The starting design was a 65-residue minibinder that rested two helices against an FHA domain-containing protein from Arvicolinae.

Target sequence: MERTLTVLQVSLYHSTPGQGAFAKVPLQLLHDTSRLLVGRGKDTHIQLQLPQLSRHHLSLEPYLEKGSTLLAFCLKVLSRKSCVWVNGLPLRYLEQVPLSTVNRISFSGIQMVVRREGGNSLEAFVCYFRFSSSPLIYRPQAQETDEWENVVKKETPPVCGEATHGLLGSPHGSSWTQTAVSSQAPEEEQK

Starting binder: NNYSPEERERRRREREATIRERRQMIREKQAELARIGDKQSDRAIELMIQIKNLRFIIRVLQAQQ

Folding the sequences together gives this model.
């Protein structure tokens, strides 16, 4: 019986060099299939040394996809005060999304690219960390990754308040905090 | 869990507002995607991922009661 571990290749970049943001990040991390915590706190598995981060900022949460023998991962935002951008989409507190094979994640001046290589073990996975001296995520709208978190609280989120002007016409604070659901219809789904 | 009736109603309104916002984002991104001729372009692929993730967010909110 030969089993291989799922691999997460994690590339990290921080926009302000010299801060030692990654000083506590190991080169390799073997982890069971519990959630993997990322944040400033000493009790996180990926400890990032930036004062603006929440102690528990986000988690990577392994799960089994239906009909698959491969681990998949969900990203969940744990920070109450900052959003996390995943593949260009801002997520707020307690929002979560499944990760693809390659994911571009940014938060608080950090860029984190996560590449998943499948394995057949259901008991553990391994992260390999690489630290980049140059940006990993190139966008003409770098504000989409940093400005939302640091500068434009009044007109952020680009998700909540500003994206709906054509219909609403109001630039005011919409709810962009987490909420619970009671009604909806996914009528926008086309086959 | 043991929220007052007023707090439960506020949370419900917030969920509904968030769902409306995320649905509007889907409509806007679908419209942009429809205008892109090359569905293999980086922007088209990004839009498809974003729409998929928005639908996931809405499903989770709908499940929370």
């Amino acid at each position: 019986m030969e089993r291989t571990l799922t691999v997460l290749q994690v590339s990290l970049y921080h926009s302000t060099p010299g801060q030692g943001a990654f000083a506590k990040v190991p080169l390799q991390l073997l982890h069971d299939t519990s959630r993997l915590l990322v944040g400033r706190g000493k009790d996180t598995h990926i400890q990032l040394q930036l004062p603006q981060l929440s102690r528990h900022h986000l988690s990577l949460e392994p799960y089994l996809e239906k009909g698959s023998t491969l681990l998949a991962f969900c990203l969940k935002v744990l920070s109450r005060k900052s959003c996390v951008w995943v593949n260009g989409l801002p997520l707020r507190y307690l929002e979560q999304v499944p990760l693809s094979t390659v994911n571009r994640i940014s938060f608080s001046g950090i860029q984190m690219v996560v590449r998943r290589e499948g394995g057949n073990s259901l008991e553990a996975f391994v992260c390999y960390f690489r630290f980049s001296s140059s940006p990993l995520i190139y966008r003409p709208q770098a504000q989409e990754t940093d400005e939302w978190e640091n500068v434009v609280k009044k007109e952020t989120p680009p998700v909540c308040g500003e994206a709906t002007h054509g219909l609403l016409g109001s630039p005011h604070g919409s709810s962009w905090t987490q909420t619970a659901v009671s009604s909806q219809a996914p009528e926008e789904e086309q086959k | 869990n043991n929220y007052s009736p007023e707090e439960r109603e506020r949370r419900r309104r917030e969920r509904e507002a968030t769902i409306r916002e995320r649905r509007q984002m889907i409509r806007e991104k679908q419209a942009e995607l429809a205008r892109i001729g090359d569905k293999q372009s980086d922007r088209a692929i990004e839009l498809m991922i974003q729409i998929k993730n928005l639908r996931f967010i809405i499903r989770v909110l709908q499940a929370q009661q």

All structures and binding effects described here were computed, not measured in a laboratory.

On the binder's first helix, E21 formed a salt bridge with target R92. Binder R22 formed another with target E95 and hydrogen-bonded to the backbone of P90, while lying near the like charge of R92. On the second helix, E46 paired with target R104, I49 leaned on target N87, and Q50 hydrogen-bonded to the N87 backbone. Further along, binder N53, L54, F56 and I57 covered target strand residues L89 and E95 to P98.

Each mutant was made from, and compared with, the best design so far, called the template. All changes were in the binder.

## Mutant 1: T18S

T18S left predicted affinity essentially unchanged, and was not kept. At this first-helix position, threonine and serine alike only grazed target R92 and E95, although the pose shifted. Both were probably too short to engage those charges.

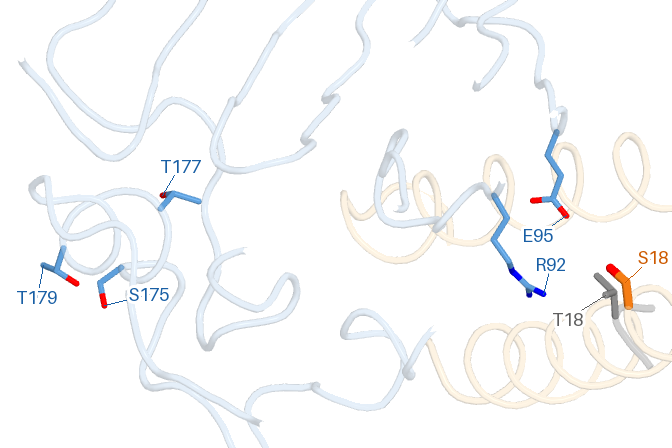
T18S near target R92 and E95, with the old side chain gray, the new one orange and target residues blue. The close-ups each come from a single predicted structure, whose polar contacts are dashed; some don't hold up in repeat predictions, and the text doesn't count them.

## Mutant 2: Q30M

Q30M was predicted to bind about as well as the template, which stayed in place. The pose shifted, but neither glutamine nor methionine made lasting contact from this part of the first helix, so the added hydrophobicity apparently had no partner.

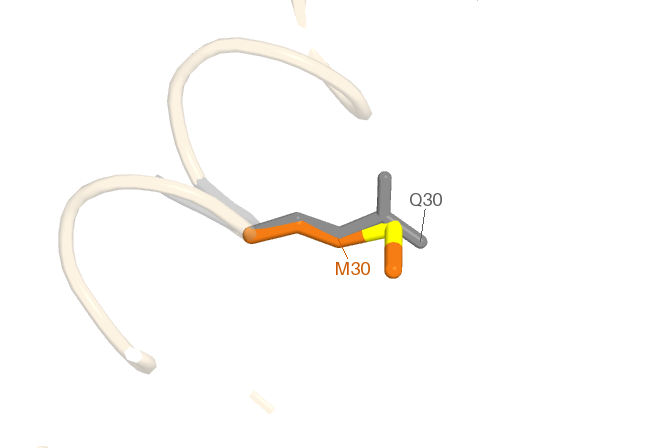
Q30M, with the old binder overlaid on the new pose and no target residue close enough to draw.

## Mutant 3: R22I+E46H+Q62G

Predicted affinity was far lower for R22I+E46H+Q62G, which could not be placed reliably on the target. R22 had engaged target P90 and E95, E46 had paired with target R104, and Q62 had no stable partner. Losing salt bridges on both helices was a plausible cause, though no single change could be blamed.

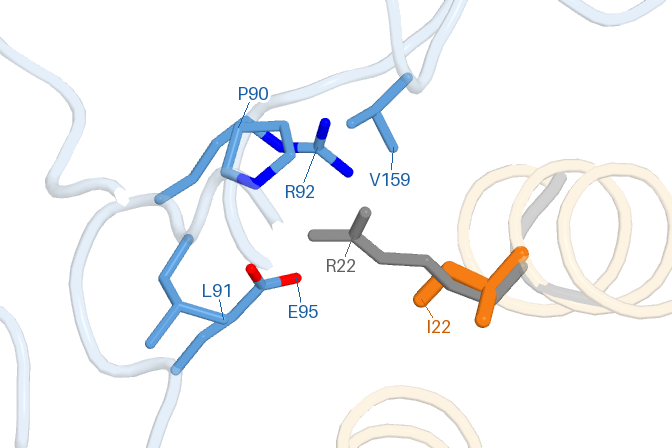
R22I overlaid on the earlier pose, near target P90, R92 and E95.

## Mutant 4: T18R

T18R was predicted to bind better and became the template. Where threonine had only brushed the target, arginine formed a salt bridge with target E95 in a shifted pose. Its length and positive charge probably supplied what serine had not.

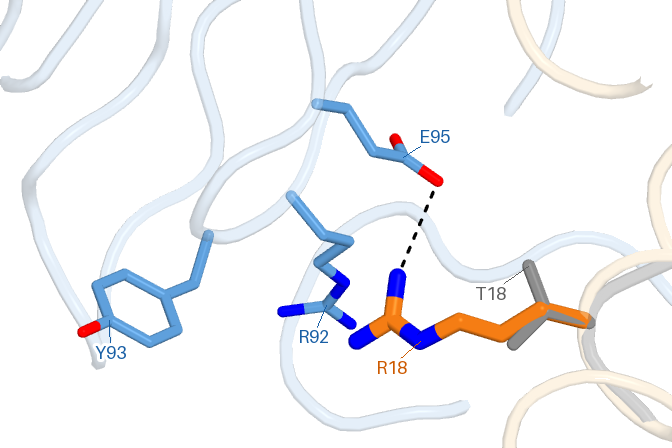
T18R beside target R92, Y93 and E95, with the old binder overlaid on the new pose.

## Mutant 5: I57M

I57M made no real difference to predicted affinity and was set aside. The binder adopted a different pose, yet methionine lay against target E95 and V97 as isoleucine had. This second-helix site seemed to accept either hydrophobic side chain.

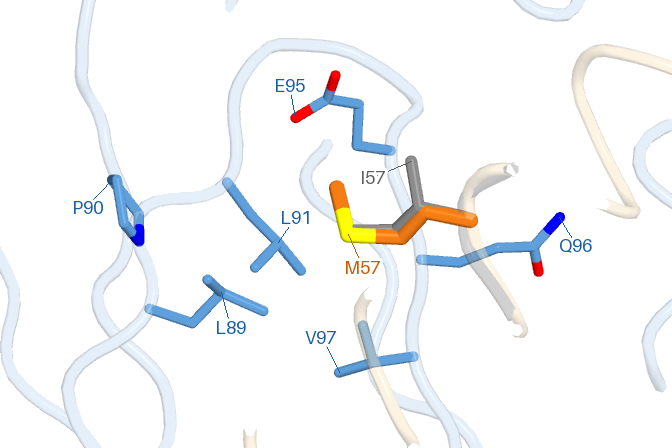
I57M near target L91, E95 and V97, with the old binder overlaid on the new pose.

## Mutant 6: M25L+R55D+V60I

With M25L+R55D+V60I, predicted binding stayed about level, and the template was retained. Position 25 lost its faint contact with target L89 and P90, position 55 still had no partner, and I60 sat more firmly on target Q96 than valine had. As the pose shifted, binder I49 gained contact with target N87, while R22 lost its hydrogen bond to target P90. Gains and losses may have cancelled.

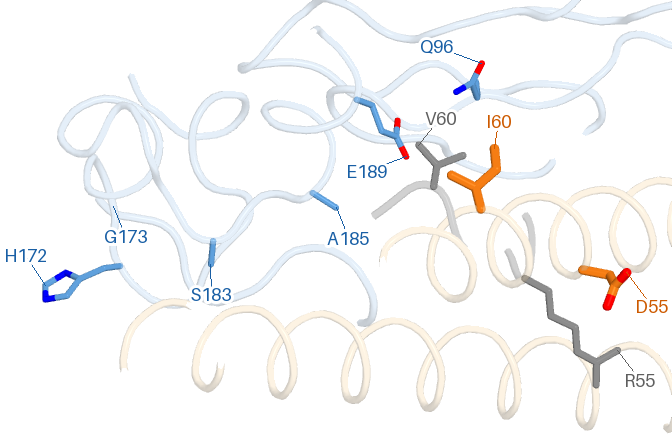
V60I and R55D, with target residues including Q96, H172 and E189.

## Mutant 7: A17E

Predicted affinity was higher with A17E, which joined T18R in the template. Neither alanine nor glutamate held any contact with the target, and the shifted pose parted binder I57 from target E95, so the contacts did not explain the gain.

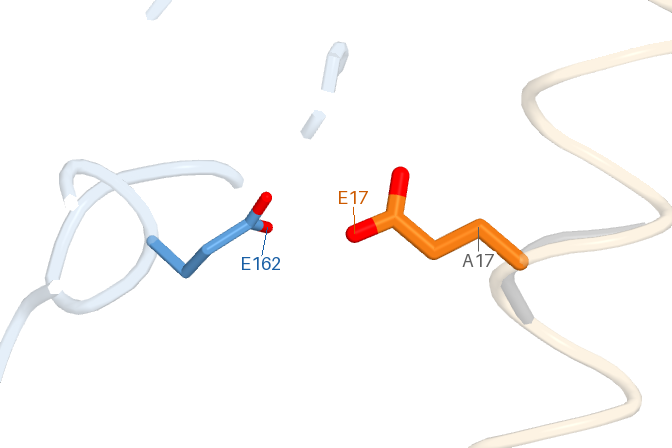
A17E and target E162, with the old binder overlaid on the new pose.

## Mutant 8: R22V+E46L+Q50E

R22V+E46L+Q50E was predicted to bind far worse, and no dependable pose emerged. In the template, E46 only skimmed target N87, whereas Q50 hydrogen-bonded to its backbone and R22 held target P90 and E95. Valine could not replace arginine's polar contacts, and glutamate lacked glutamine's hydrogen-bond donor. Either loss may have mattered.

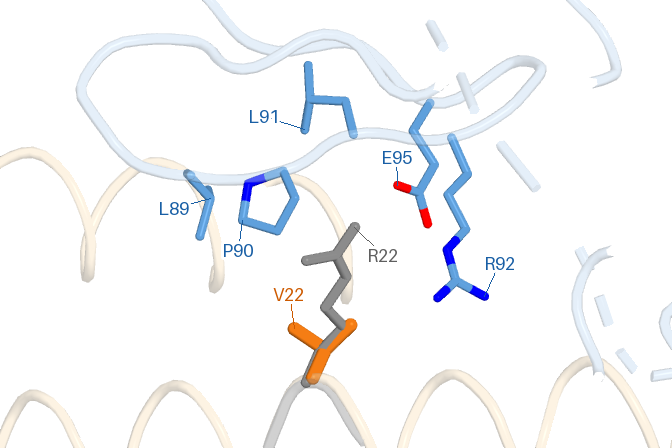
R22V overlaid on the earlier pose, near target P90, R92 and E95.

## Mutant 9: N53W

N53W gave much lower predicted affinity and left the binder's placement uncertain. Asparagine had rested against target V97 from the middle of the second helix's contact face. Tryptophan's large, rigid rings probably did not fit there.

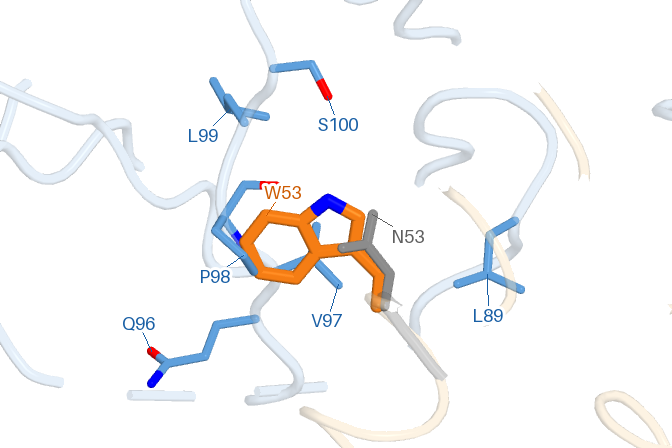
N53W overlaid on the earlier pose, near target L89, V97 and P98.

## Mutant 10: E32H

The E32H mutant was predicted to bind much worse. The pose shifted, but this first-helix position had no consistent target contact before or after. Removing a negative charge may have had a longer-range effect; the contacts themselves offered no explanation.

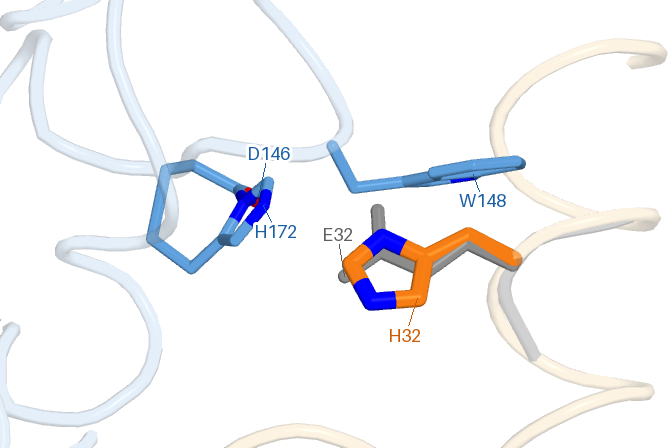
E32H with target D146, W148 and H172, the old binder overlaid on the new pose.

## Mutant 11: E32Y+R43D+Q50Y

For E32Y+R43D+Q50Y, predicted affinity was far lower. Positions 32 and 43 still made no lasting contact, while Y50 traded the hydrogen bond to target N87 for packing against L89. In the shifted pose, binder F56 also reached target C74, and I57 reached target L89 and E95. That extra packing was evidently not enough. The lost hydrogen bond was one suspect, and the loss of E32, already costly in E32H, was another.

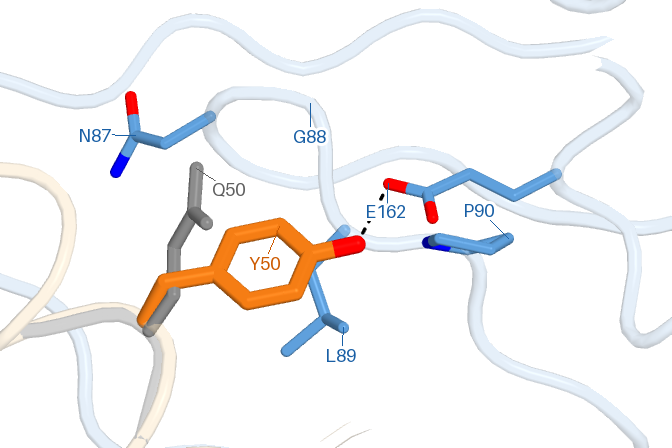
Q50Y near target N87, G88 and L89, with the old binder overlaid on the new pose.

## Mutant 12: Q40N+N53M+V60D

Q40N+N53M+V60D was predicted to bind better, and all three changes entered the template. Where N53 had met only target V97, methionine spread across V86, N87, L89 and V97. Its flexible, nonpolar chain plausibly followed this largely hydrophobic surface in a way tryptophan could not.

D60 lay against target Q96 and hydrogen-bonded to it, whereas valine had made no stable contact in the preceding template. Loop position 40 remained unengaged. The pose also shifted, letting binder R18 hydrogen-bond to the backbone of target Y93 and returning I57 to target E95. Positions 53 and 60 were the likelier contributors, but neither change was tested alone.

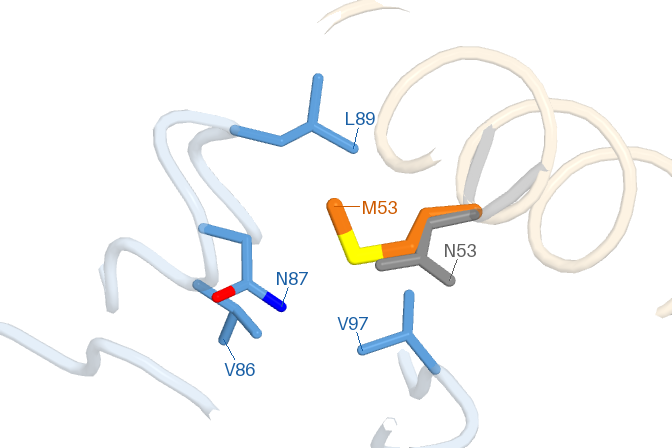
N53M among target V86, N87, L89 and V97, with the old binder overlaid on the new pose.

## Mutant 13: Q50Y+M53F+F56R

Q50Y+M53F+F56R was predicted to bind far worse, with no trustworthy pose. It removed the glutamine that bonded to target N87, put a rigid ring in place of methionine, and introduced a charge where F56 had covered target Q96, V97 and P98. Crowding at position 53 would agree with N53W, but the three effects could not be separated.

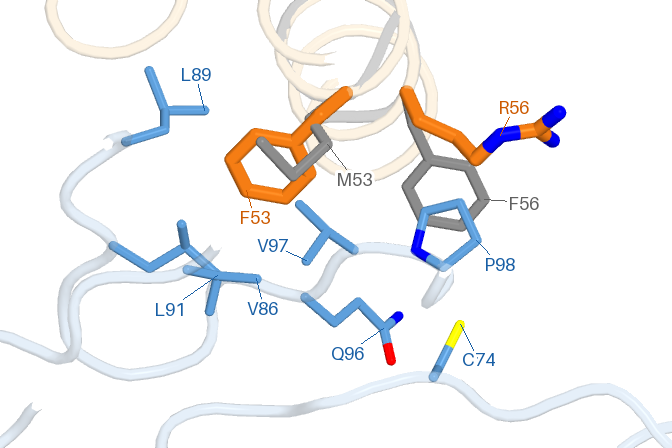
M53F and F56R overlaid on the earlier pose, near target V86, L89, Q96, V97 and P98.

## Mutant 14: L54F

L54F sharply lowered predicted affinity, and the binder could not be positioned with confidence. Leucine had nestled against target L89. Since phenylalanine was also hydrophobic, its greater size and flat shape were the probable trouble.

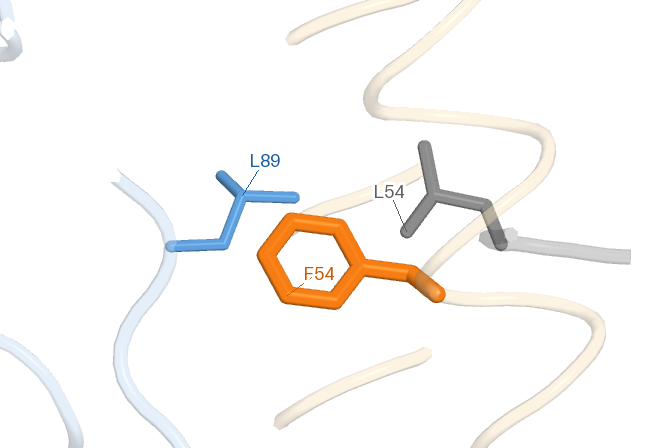
L54F beside target L89.

## Mutant 15: E17A+R18T+D60L

Predicted affinity for E17A+R18T+D60L was about equal to the template's, and the changes were not adopted. Position 17 stayed out of contact, threonine lost arginine's interactions with target R92, Y93 and E95, and L60 touched target Q96 without the hydrogen bond. Undoing two earlier gains thus carried no clear cost in this combination. The binder took a different pose, which may have compensated, but these contacts did not show how.

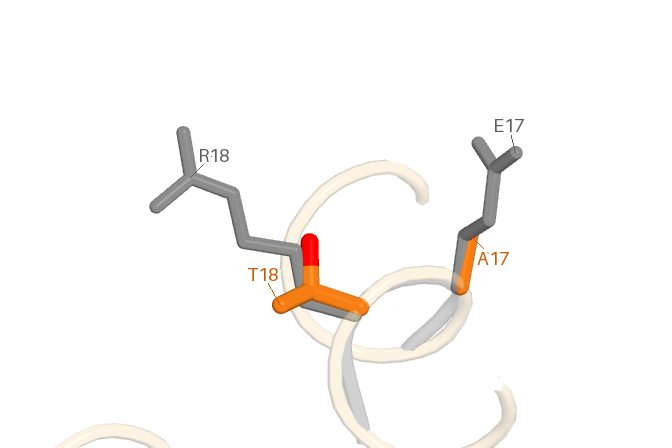
R18T and E17A, with the old binder overlaid on the new pose and no target residue close enough to draw.

## Mutant 16: R18V

R18V was predicted to bind far worse. Arginine had lain along target R92 despite their like charges, hydrogen-bonded to Y93 and paired with E95; valine only grazed E95. The shifted pose also separated binder M25 from target W148 and binder I57 from target L91. Arginine seemed to anchor this particular pose, although the previous mutant suggested that another arrangement could do without it.

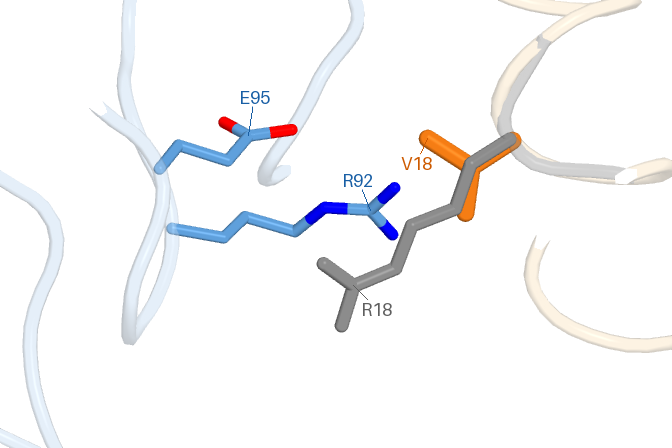
R18V near target R92 and E95, with the old binder overlaid on the new pose.

## The final design

The best design was mutant 12, carrying A17E+T18R+Q40N+N53M+V60D, and it was predicted to bind far better than the starting design. Its interface was modelled with confidence.

Final binder: NNYSPEERERRRREREERIRERRQMIREKQAELARIGDKNSDRAIELMIQIKMLRFIIRDLQAQQ

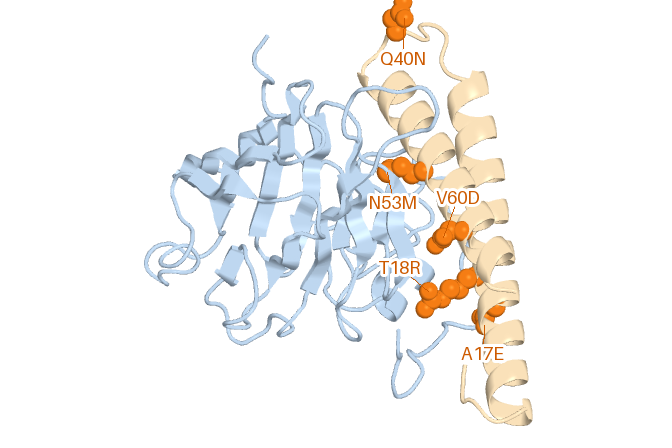
The whole final complex, with the target pale blue, the binder pale orange and side chains that differ from the start as orange spheres.

On the binder's first helix, the predictions favored long, charged side chains: R18 and R22 to pair with target E95 and reach the backbone at Y93 and P90, with E21 opposite target R92. Binder R22 and M25 also rested on target W148. Glutamates at 17 and 32 were favored for reasons the contacts did not reveal.

On the second helix, they favored hydrophobic side chains fitted to the target's strands around L89 and V97: flexible methionine at 53, leucine at 54, phenylalanine at 56, and isoleucine or methionine at 57. Polar partners flanked this patch, with Q50 bonding to target N87 and D60 to target Q96, though the evidence for each came from combined changes.

The predictions argued against aromatic rings at 53 or 54, valine at 18, replacing E32 with histidine, and combinations that removed R22 or Q50.